# Tuning a nanobody against an archaeal zinc-ribbon protein

Target, a zinc-ribbon domain-containing protein from unclassified Candidatus Bathyarchaeota: MSEKHSKSIPTQKLTGMQVVNSKGAIIGIVKDLAINPTNREVFLLIETKEGGNIEISLTDVSSIEDVILLAKSESEPPTPPLSTQTTTATIACSTCGSSLPAHAKFCAKCGSHLK

Starting nanobody: EVQLQASGGGLVQAGGSLRLSCAASGRTFSTFGIAWFRQAPGKEREFVTAINWILDSTSYTDSVKGRFTISRDNAKNTVYLEMNSLKPEDTAVYYCATGQRYSYNRYRLANFYDYWGQGTQVTVSS

Computed backbone of the complex, before any changes:
Amino acid sequence: MSEKHSKSIPTQKLTGMQVVNSKGAIIGIVKDLAINPTNREVFLLIETKEGGNIEISLTDVSSIEDVILLAKSESEPPTPPLSTQTTTATIACSTCGSSLPAHAKFCAKCGSHLK
Amino acid sequence: EVQLQASGGGLVQAGGSLRLSCAASGRTFSTFGIAWFRQAPGKEREFVTAINWILDSTSYTDSVKGRFTISRDNAKNTVYLEMNSLKPEDTAVYYCATGQRYSYNRYRLANFYDYWGQGTQVTVSS
């Protein structure tokens, strides 16, 4: 750890950092931060090796150390259901928006018929 | 402004196959990836599949997983959607889309993308 294990990083330190994906490929360097003022989502503005600029949400960053490591989670598709995959997919009730088991016939919250 | 061109649609019998193409102005895409959406008559536009060459990942909506395959050509200027075992429920106009920003929490949302191709009609007869 080159830093004193600080939990915050000044923006001037982020600028110029290399960005690496979870497979070890160098993506580019950080140019700036961008903020969506409506939902306050924060993005890294990255100049890629191919000469373009892209923005990657900070929620897709795994770690920030000597380089910025991008998360692997987007690259792991859902595993096929196994015998213990009983956490059912959910559906939203079209009437009240409640999250329900995918096979629900009625909304447990509002009582609407779903099928 | 990125101009996308989606092509390859057509009429096919159930169980058949089609390959759709999405190209960006004859060059390597300068974005993070491409998503395919489709819109059936009377329905909202829905996510189908996406490829992200920054994160080196692909993803599929459940109803097409195992039947559809998204890929990028070696020249990095075309994205393909191979559609196999087609069903009448796959009938829709298919659109490819891209943008300058990526978010795991938003990439399946149509309104997250800034640039869209013209759609290509896929019709699957029973």

The site centred on the target strand from Gly52 to Ser57, with hydrophobic Ile27, Phe43 and Leu70 and acidic Glu41, Asp60 and Glu74 nearby. The binder's CDR3 paired with that strand, backbone to backbone, while CDR2 reached target Asn21, Lys23, Ile27 and Leu70.

Numbering is sequential along each chain and follows no antibody scheme. Every structure and binding effect here was computed, not measured.

## CDR1 and the far end of CDR3

The first mutant had arginine in place of binder Thr31 and phenylalanine in place of Tyr104. Next to the starting design, it was predicted to bind far worse. Thr31 had only grazed target Ile54, while Tyr104 had rested against target Glu74 and hydrogen-bonded through its backbone to Asp60. The mutant could not be placed reliably, so the cause stayed unclear.

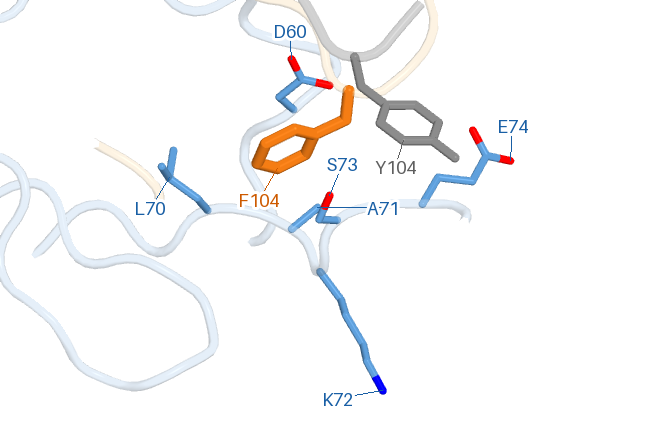
Phenylalanine (orange) in place of binder Tyr104 (gray), with target residues including Asp60 and Glu74 in blue. The close-ups each come from a single predicted structure, whose polar contacts are dashed; the discussion ignores those that don't recur across predictions.

Applied to the starting design, arginine in place of Asn105 and phenylalanine in place of Tyr107 favored binding in the prediction. Position 105 still only brushed target Thr59, and position 107 lost its faint contact with target Glu74. Binder Tyr104 also left Glu74, while binder Gln100 gained a hydrogen bond to the backbone of target Asn53. Extra positive charge may have suited this acidic surface, though neither substitution was tested alone. This mutant became the current lead.

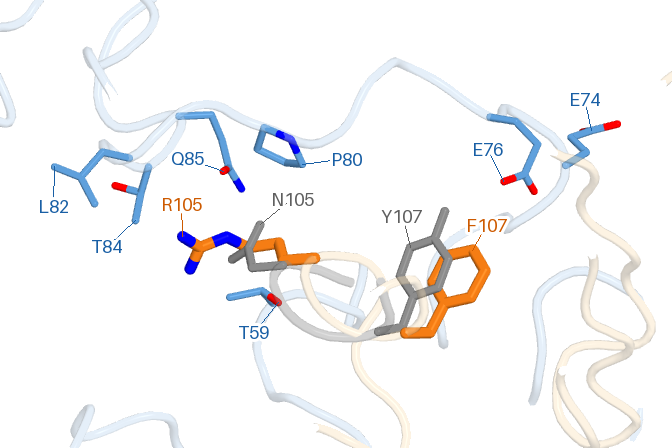
Arginine in place of binder Asn105 and phenylalanine in place of Tyr107, with target Thr59, Glu74 and Glu76.

## CDR2 and the strand pairing

Predicted binding was much weaker with leucine in place of binder Ser57 and arginine in place of Ser59. Leu57 loosened the serine's contact with target Ser73, whereas Arg59 newly reached target Glu74 and bonded to its backbone. The binder shifted, losing hydrogen bonds from Ser30 and Gln100 to target Asn53 and from Asp56 to target Lys23. Those losses plausibly outweighed the gain.

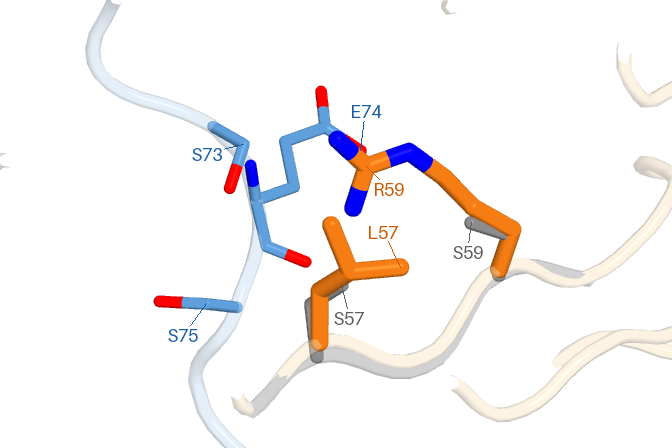
Leucine in place of binder Ser57 and arginine in place of Ser59, with target Ser73 to Ser75 and the old binder overlaid on the new pose.

Next to the current lead, the mutant with glutamate in place of Gln100 and serine in place of Arg105 was expected to bind far worse. Gln100 had paired with the backbone of target Glu55 and hydrogen-bonded to that of Asn53; Arg105 had only skimmed target Thr59. No dependable complex emerged. Glutamate lacks glutamine's amide donor, and both substitutions made the binder more negative, probably a poor match for this site.

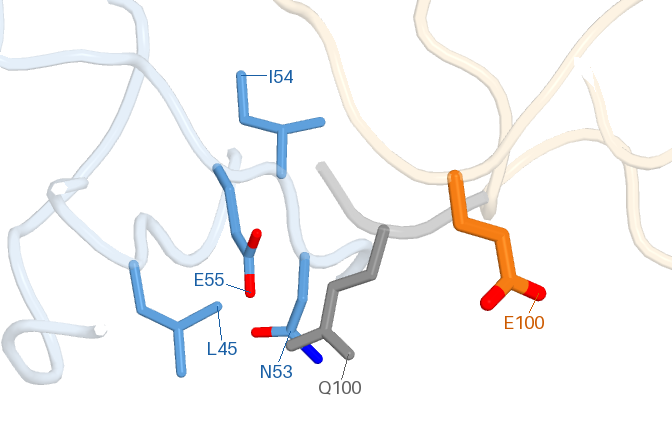
Glutamate in place of binder Gln100, with target Leu45, Asn53 and Glu55.

Aspartate in place of Gln100, again with serine in place of Arg105, strongly disfavored modelled binding. The shorter acid also left the binder's placement uncertain. Repulsion from target Glu55 would fit both results, but so would losing the arginine.

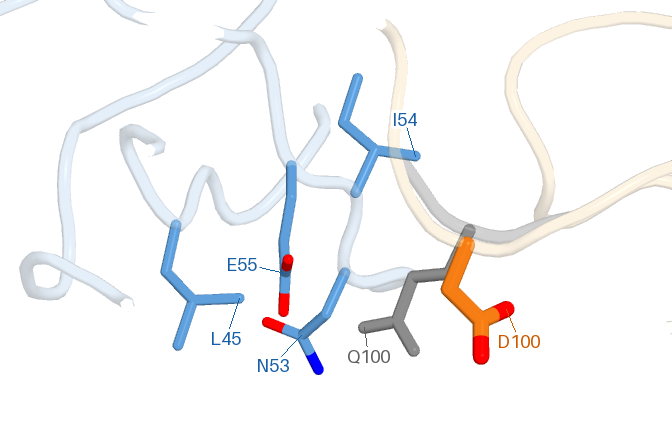
Aspartate in place of binder Gln100, laid onto the earlier pose, with target Asn53 and Glu55.

With aspartate in place of Thr58 and phenylalanine in place of Tyr102, computed binding was much weaker. Thr58 had scarcely met target Glu76. Tyr102 had paired with the backbone of target Glu55 and Ser57, lain against Ile56 and Asp60, and hydrogen-bonded to Ser73. The missing hydroxyl or the added acid could have been responsible, but there was no trustworthy structure to inspect.

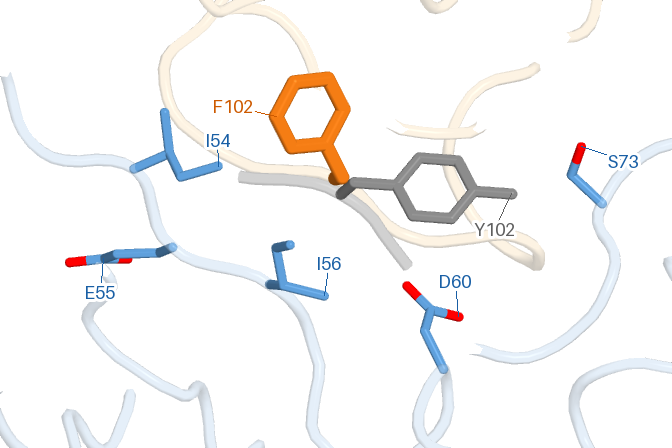
Phenylalanine in place of binder Tyr102, with target Ile56, Asp60 and Ser73.

## Around target Asp60 and Leu70

Compared with the current lead, the mutant with lysine in place of Leu55 and asparagine in place of Ser103 was predicted to bind worse. Lys55 gave up leucine's packing against target Leu70 for a salt bridge to Asp60 and a bond to the Ser73 backbone. Asn103 kept the hydrogen bond to target Glu41 and added another to target Ser57. As the pose moved, binder Tyr104 settled against target Thr59 and Asp60, but binder Phe112 left target Phe43. The new polar contacts apparently did not repay the lost hydrophobic ones.

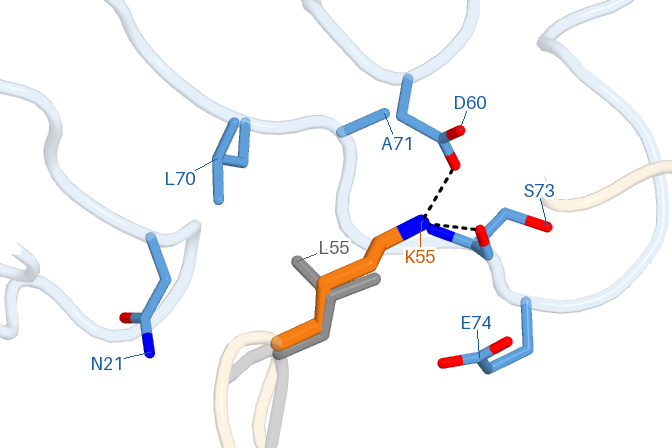
Lysine in place of binder Leu55, with target Asp60, Leu70 and Ser73.

Applied to the current lead, aspartate in place of Ser59 and phenylalanine in place of Tyr104 disfavored predicted binding. Position 59 had no lasting contact before or after, and Phe104 kept the backbone bond to target Asp60. Binder Asp56 lost its salt bridge to target Lys23, which may have mattered, though the local contacts did not explain that loss.

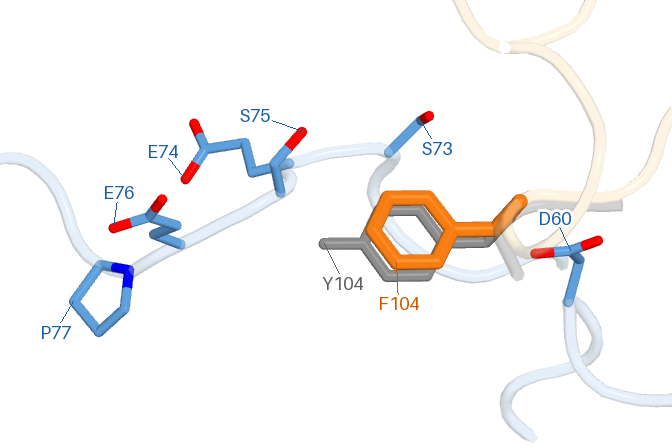
Phenylalanine in place of binder Tyr104, with target Asp60, Ser73 and Glu74.

Modelled binding fell sharply with leucine in place of Ser30 and tryptophan in place of Ser103. The serines had hydrogen-bonded to the target's Asn53 backbone and Glu41, respectively. No convincing pose remained, perhaps because bulky side chains fitted poorly where small hydroxyl groups had sat.

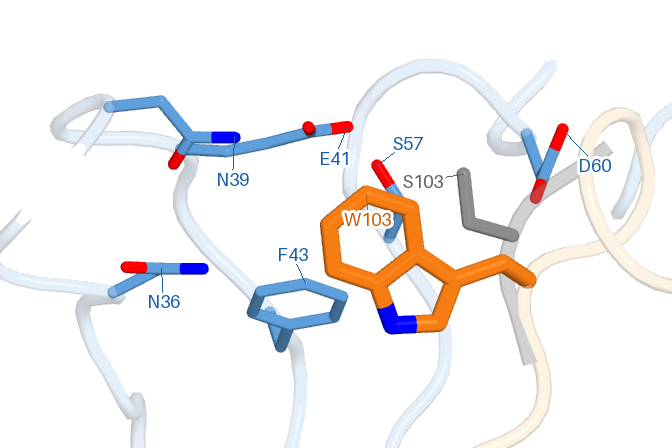
Tryptophan in place of binder Ser103, with target Glu41, Phe43 and Ser57.

Against the current lead, the mutant with threonine in place of binder Ser30 and lysine in place of Ile54 was expected to bind far worse. The isoleucine had nestled against target Ile27 and Ile54, its backbone bonded to Asn21. Threonine could in principle keep serine's bond to target Asn53, so a charge in the hydrophobic patch seemed the likelier problem, although the new geometry was unresolved.

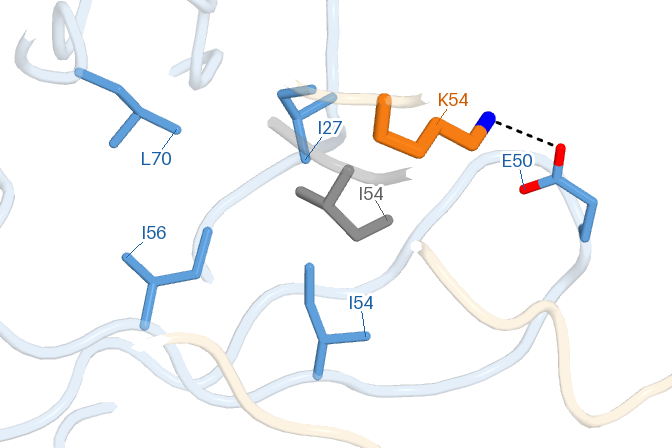
Lysine in place of binder Ile54, with target Ile27, Ile54, Ile56 and Leu70.

## CDR3 along the acidic face

Glutamate in place of Gln100 with asparagine in place of Arg101 heavily disfavored computed binding. Arg101 had lain across target Phe43 and Glu55, next to Gln100's strand contacts. The mutant found no reliable placement even with Arg105 retained, which again suggested that a more negative CDR3 suited the site badly.

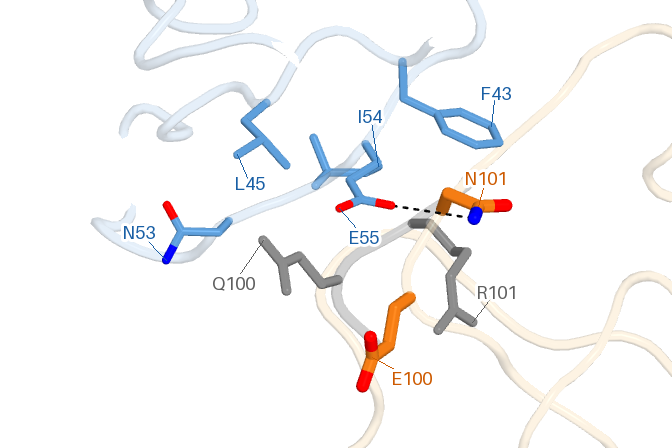
Glutamate in place of binder Gln100 and asparagine in place of Arg101, with target Phe43, Asn53 and Glu55.

Predicted binding was about the same with arginine in place of Gln100 and glycine in place of Arg106. In a shifted pose, Arg100 lost the contacts with target Asn53 but kept the backbone pairing with Glu55 and added a salt bridge to it. Gly106 gave up the bridge to target Glu41. Gains and losses may have cancelled, and the current lead stayed.

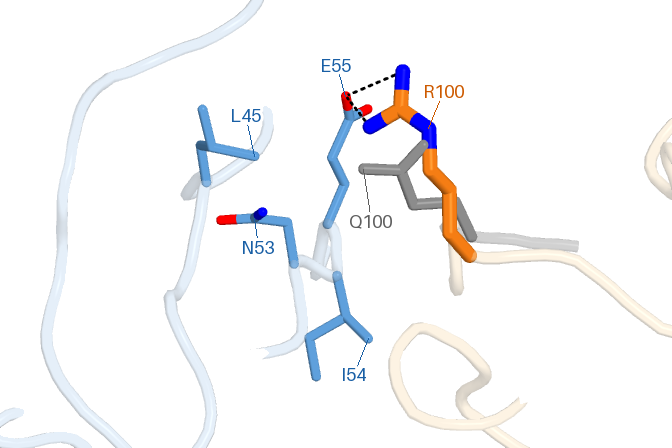
Arginine in place of binder Gln100, with target Asn53 and Glu55.

Next to the current lead, the mutant with arginine in place of Tyr104 and valine in place of Phe107 was modelled as binding far worse. Arg104 kept the backbone bond to target Asp60 and formed salt bridges with Asp60 and Glu74. Neither residue at 107 held a steady contact. However, the binder moved: Ser30 and Gln100 lost their bonds to target Asn53, and the Asp56 backbone switched from target Lys23 to Ser73. The ring at 107 may have supported the loop's shape.

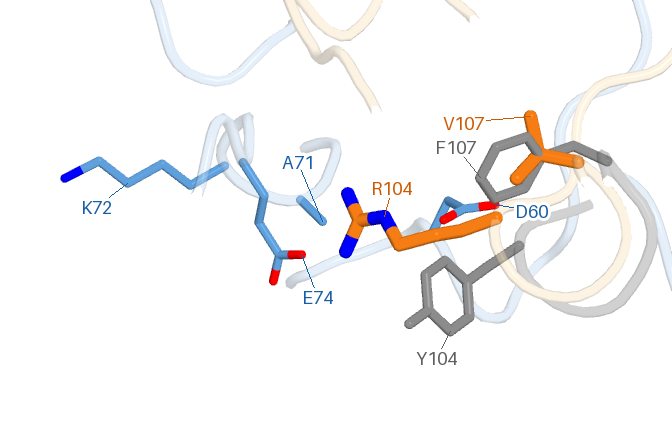
Arginine in place of binder Tyr104 and valine in place of Phe107, with target Asp60 and Glu74 and the old binder overlaid on the new pose.

Applied to the current lead, valine in place of Ser59 and tyrosine in place of Arg101 strongly disfavored predicted binding. Ser59 had made no stable contact, so suspicion fell on losing arginine's fit against target Phe43 and Glu55. The complex was too uncertain to confirm this.

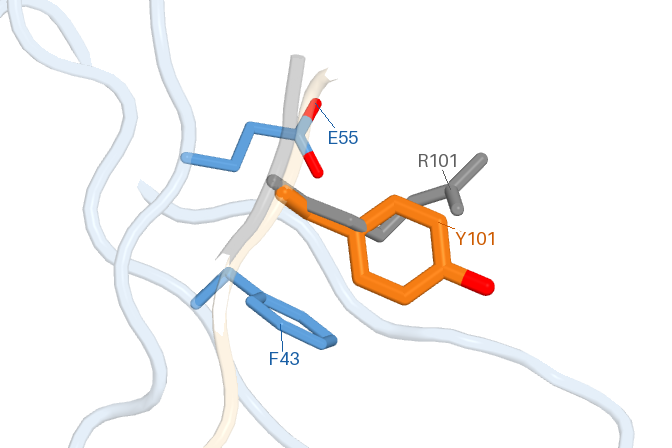
Tyrosine in place of binder Arg101, with target Phe43 and Glu55.

Computed binding was much weaker with leucine in place of Thr58 and lysine in place of Arg101. Lys101 still lay against target Phe43 and Glu55, and Leu58 only brushed the target loop around Glu76. The pose shifted, bringing binder Tyr104 against target Asp60 and Ala71. The likely cost lay elsewhere: binder Leu55 left target Leu70, and binder Ser30 and Asp56 lost hydrogen bonds to target Asn53 and Lys23.

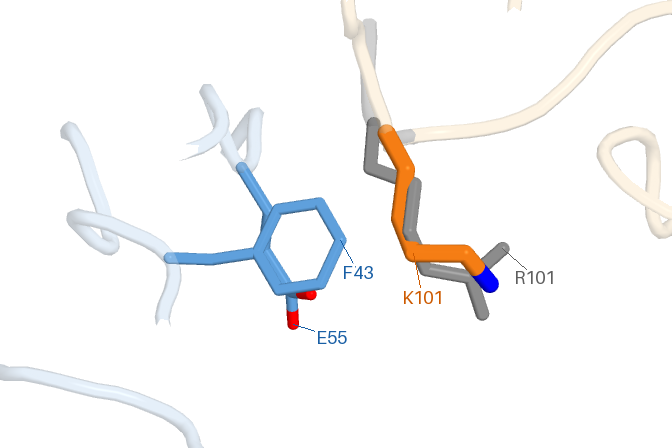
Lysine in place of binder Arg101, with target Phe43 and Glu55 and the old binder overlaid on the new pose.

Compared with the current lead, the mutant with serine in place of Phe29 and arginine in place of Tyr104 was predicted to bind better. In CDR1, Phe29's packing against target Glu50 gave way to light contacts around that residue. Arg104 kept the backbone bond to target Asp60, packed against it and hydrogen-bonded to the backbone of target Thr59. The pose adjusted, and binder Arg108 gained a bond to target Ser75. Since Arg104 had fared badly alongside Val107, the accompanying substitution evidently mattered. Both substitutions were kept.

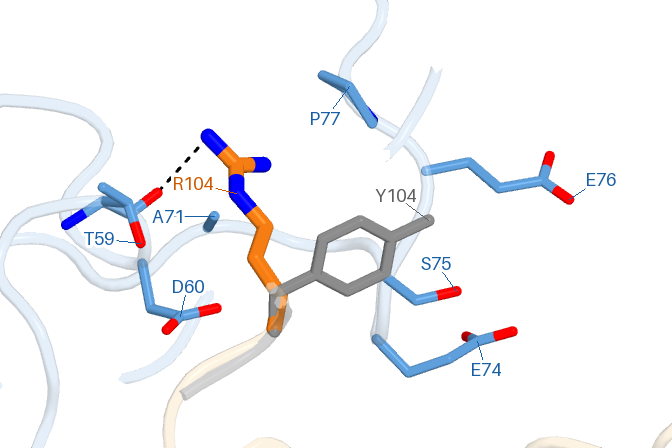
Arginine in place of binder Tyr104, with target Thr59, Asp60 and Ser75 and the old binder overlaid on the new pose.

## The whole interface

The best design carried Ser29, Arg104, Arg105 and Phe107. It was predicted to bind far better than the start, with a confidently modelled interface.

Final sequence: EVQLQASGGGLVQAGGSLRLSCAASGRTSSTFGIAWFRQAPGKEREFVTAINWILDSTSYTDSVKGRFTISRDNAKNTVYLEMNSLKPEDTAVYYCATGQRYSRRRFRLANFYDYWGQGTQVTVSS

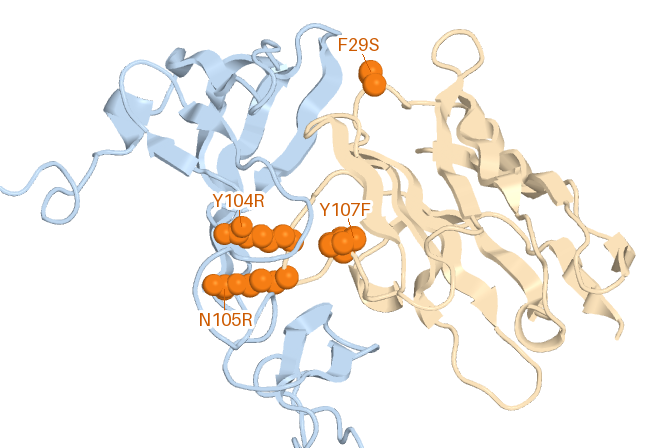
The final complex, with the target pale blue, the binder pale orange and side chains that differ from the start as orange spheres.

Substitutions always came in pairs, so preferences at single positions remained inferences. The predictions favored a positively charged CDR3 paired with the target strand through binder positions 100 and 102. That meant glutamine or possibly arginine at 100, arginine at 101 over target Phe43 and Glu55, tyrosine at 102, and a small hydrogen-bond donor at 103 for target Glu41. Arginines at 104 to 106 met target Asp60, Thr59 and Glu41, with an aromatic residue retained at 107.

Outside CDR3, the predictions favored hydrophobic binder Ile54 and Leu55 against the target's isoleucines and Leu70, binder Asp56 opposite target Lys23, and binder Ser30 at the backbone of target Asn53. They went against mutants with added acids, lysine in the hydrophobic patch, bulk at 30 and 103, or any tested replacement of Arg101. New contacts did not rescue poses that lost the hydrogen bonds of binder Ser30 and Asp56.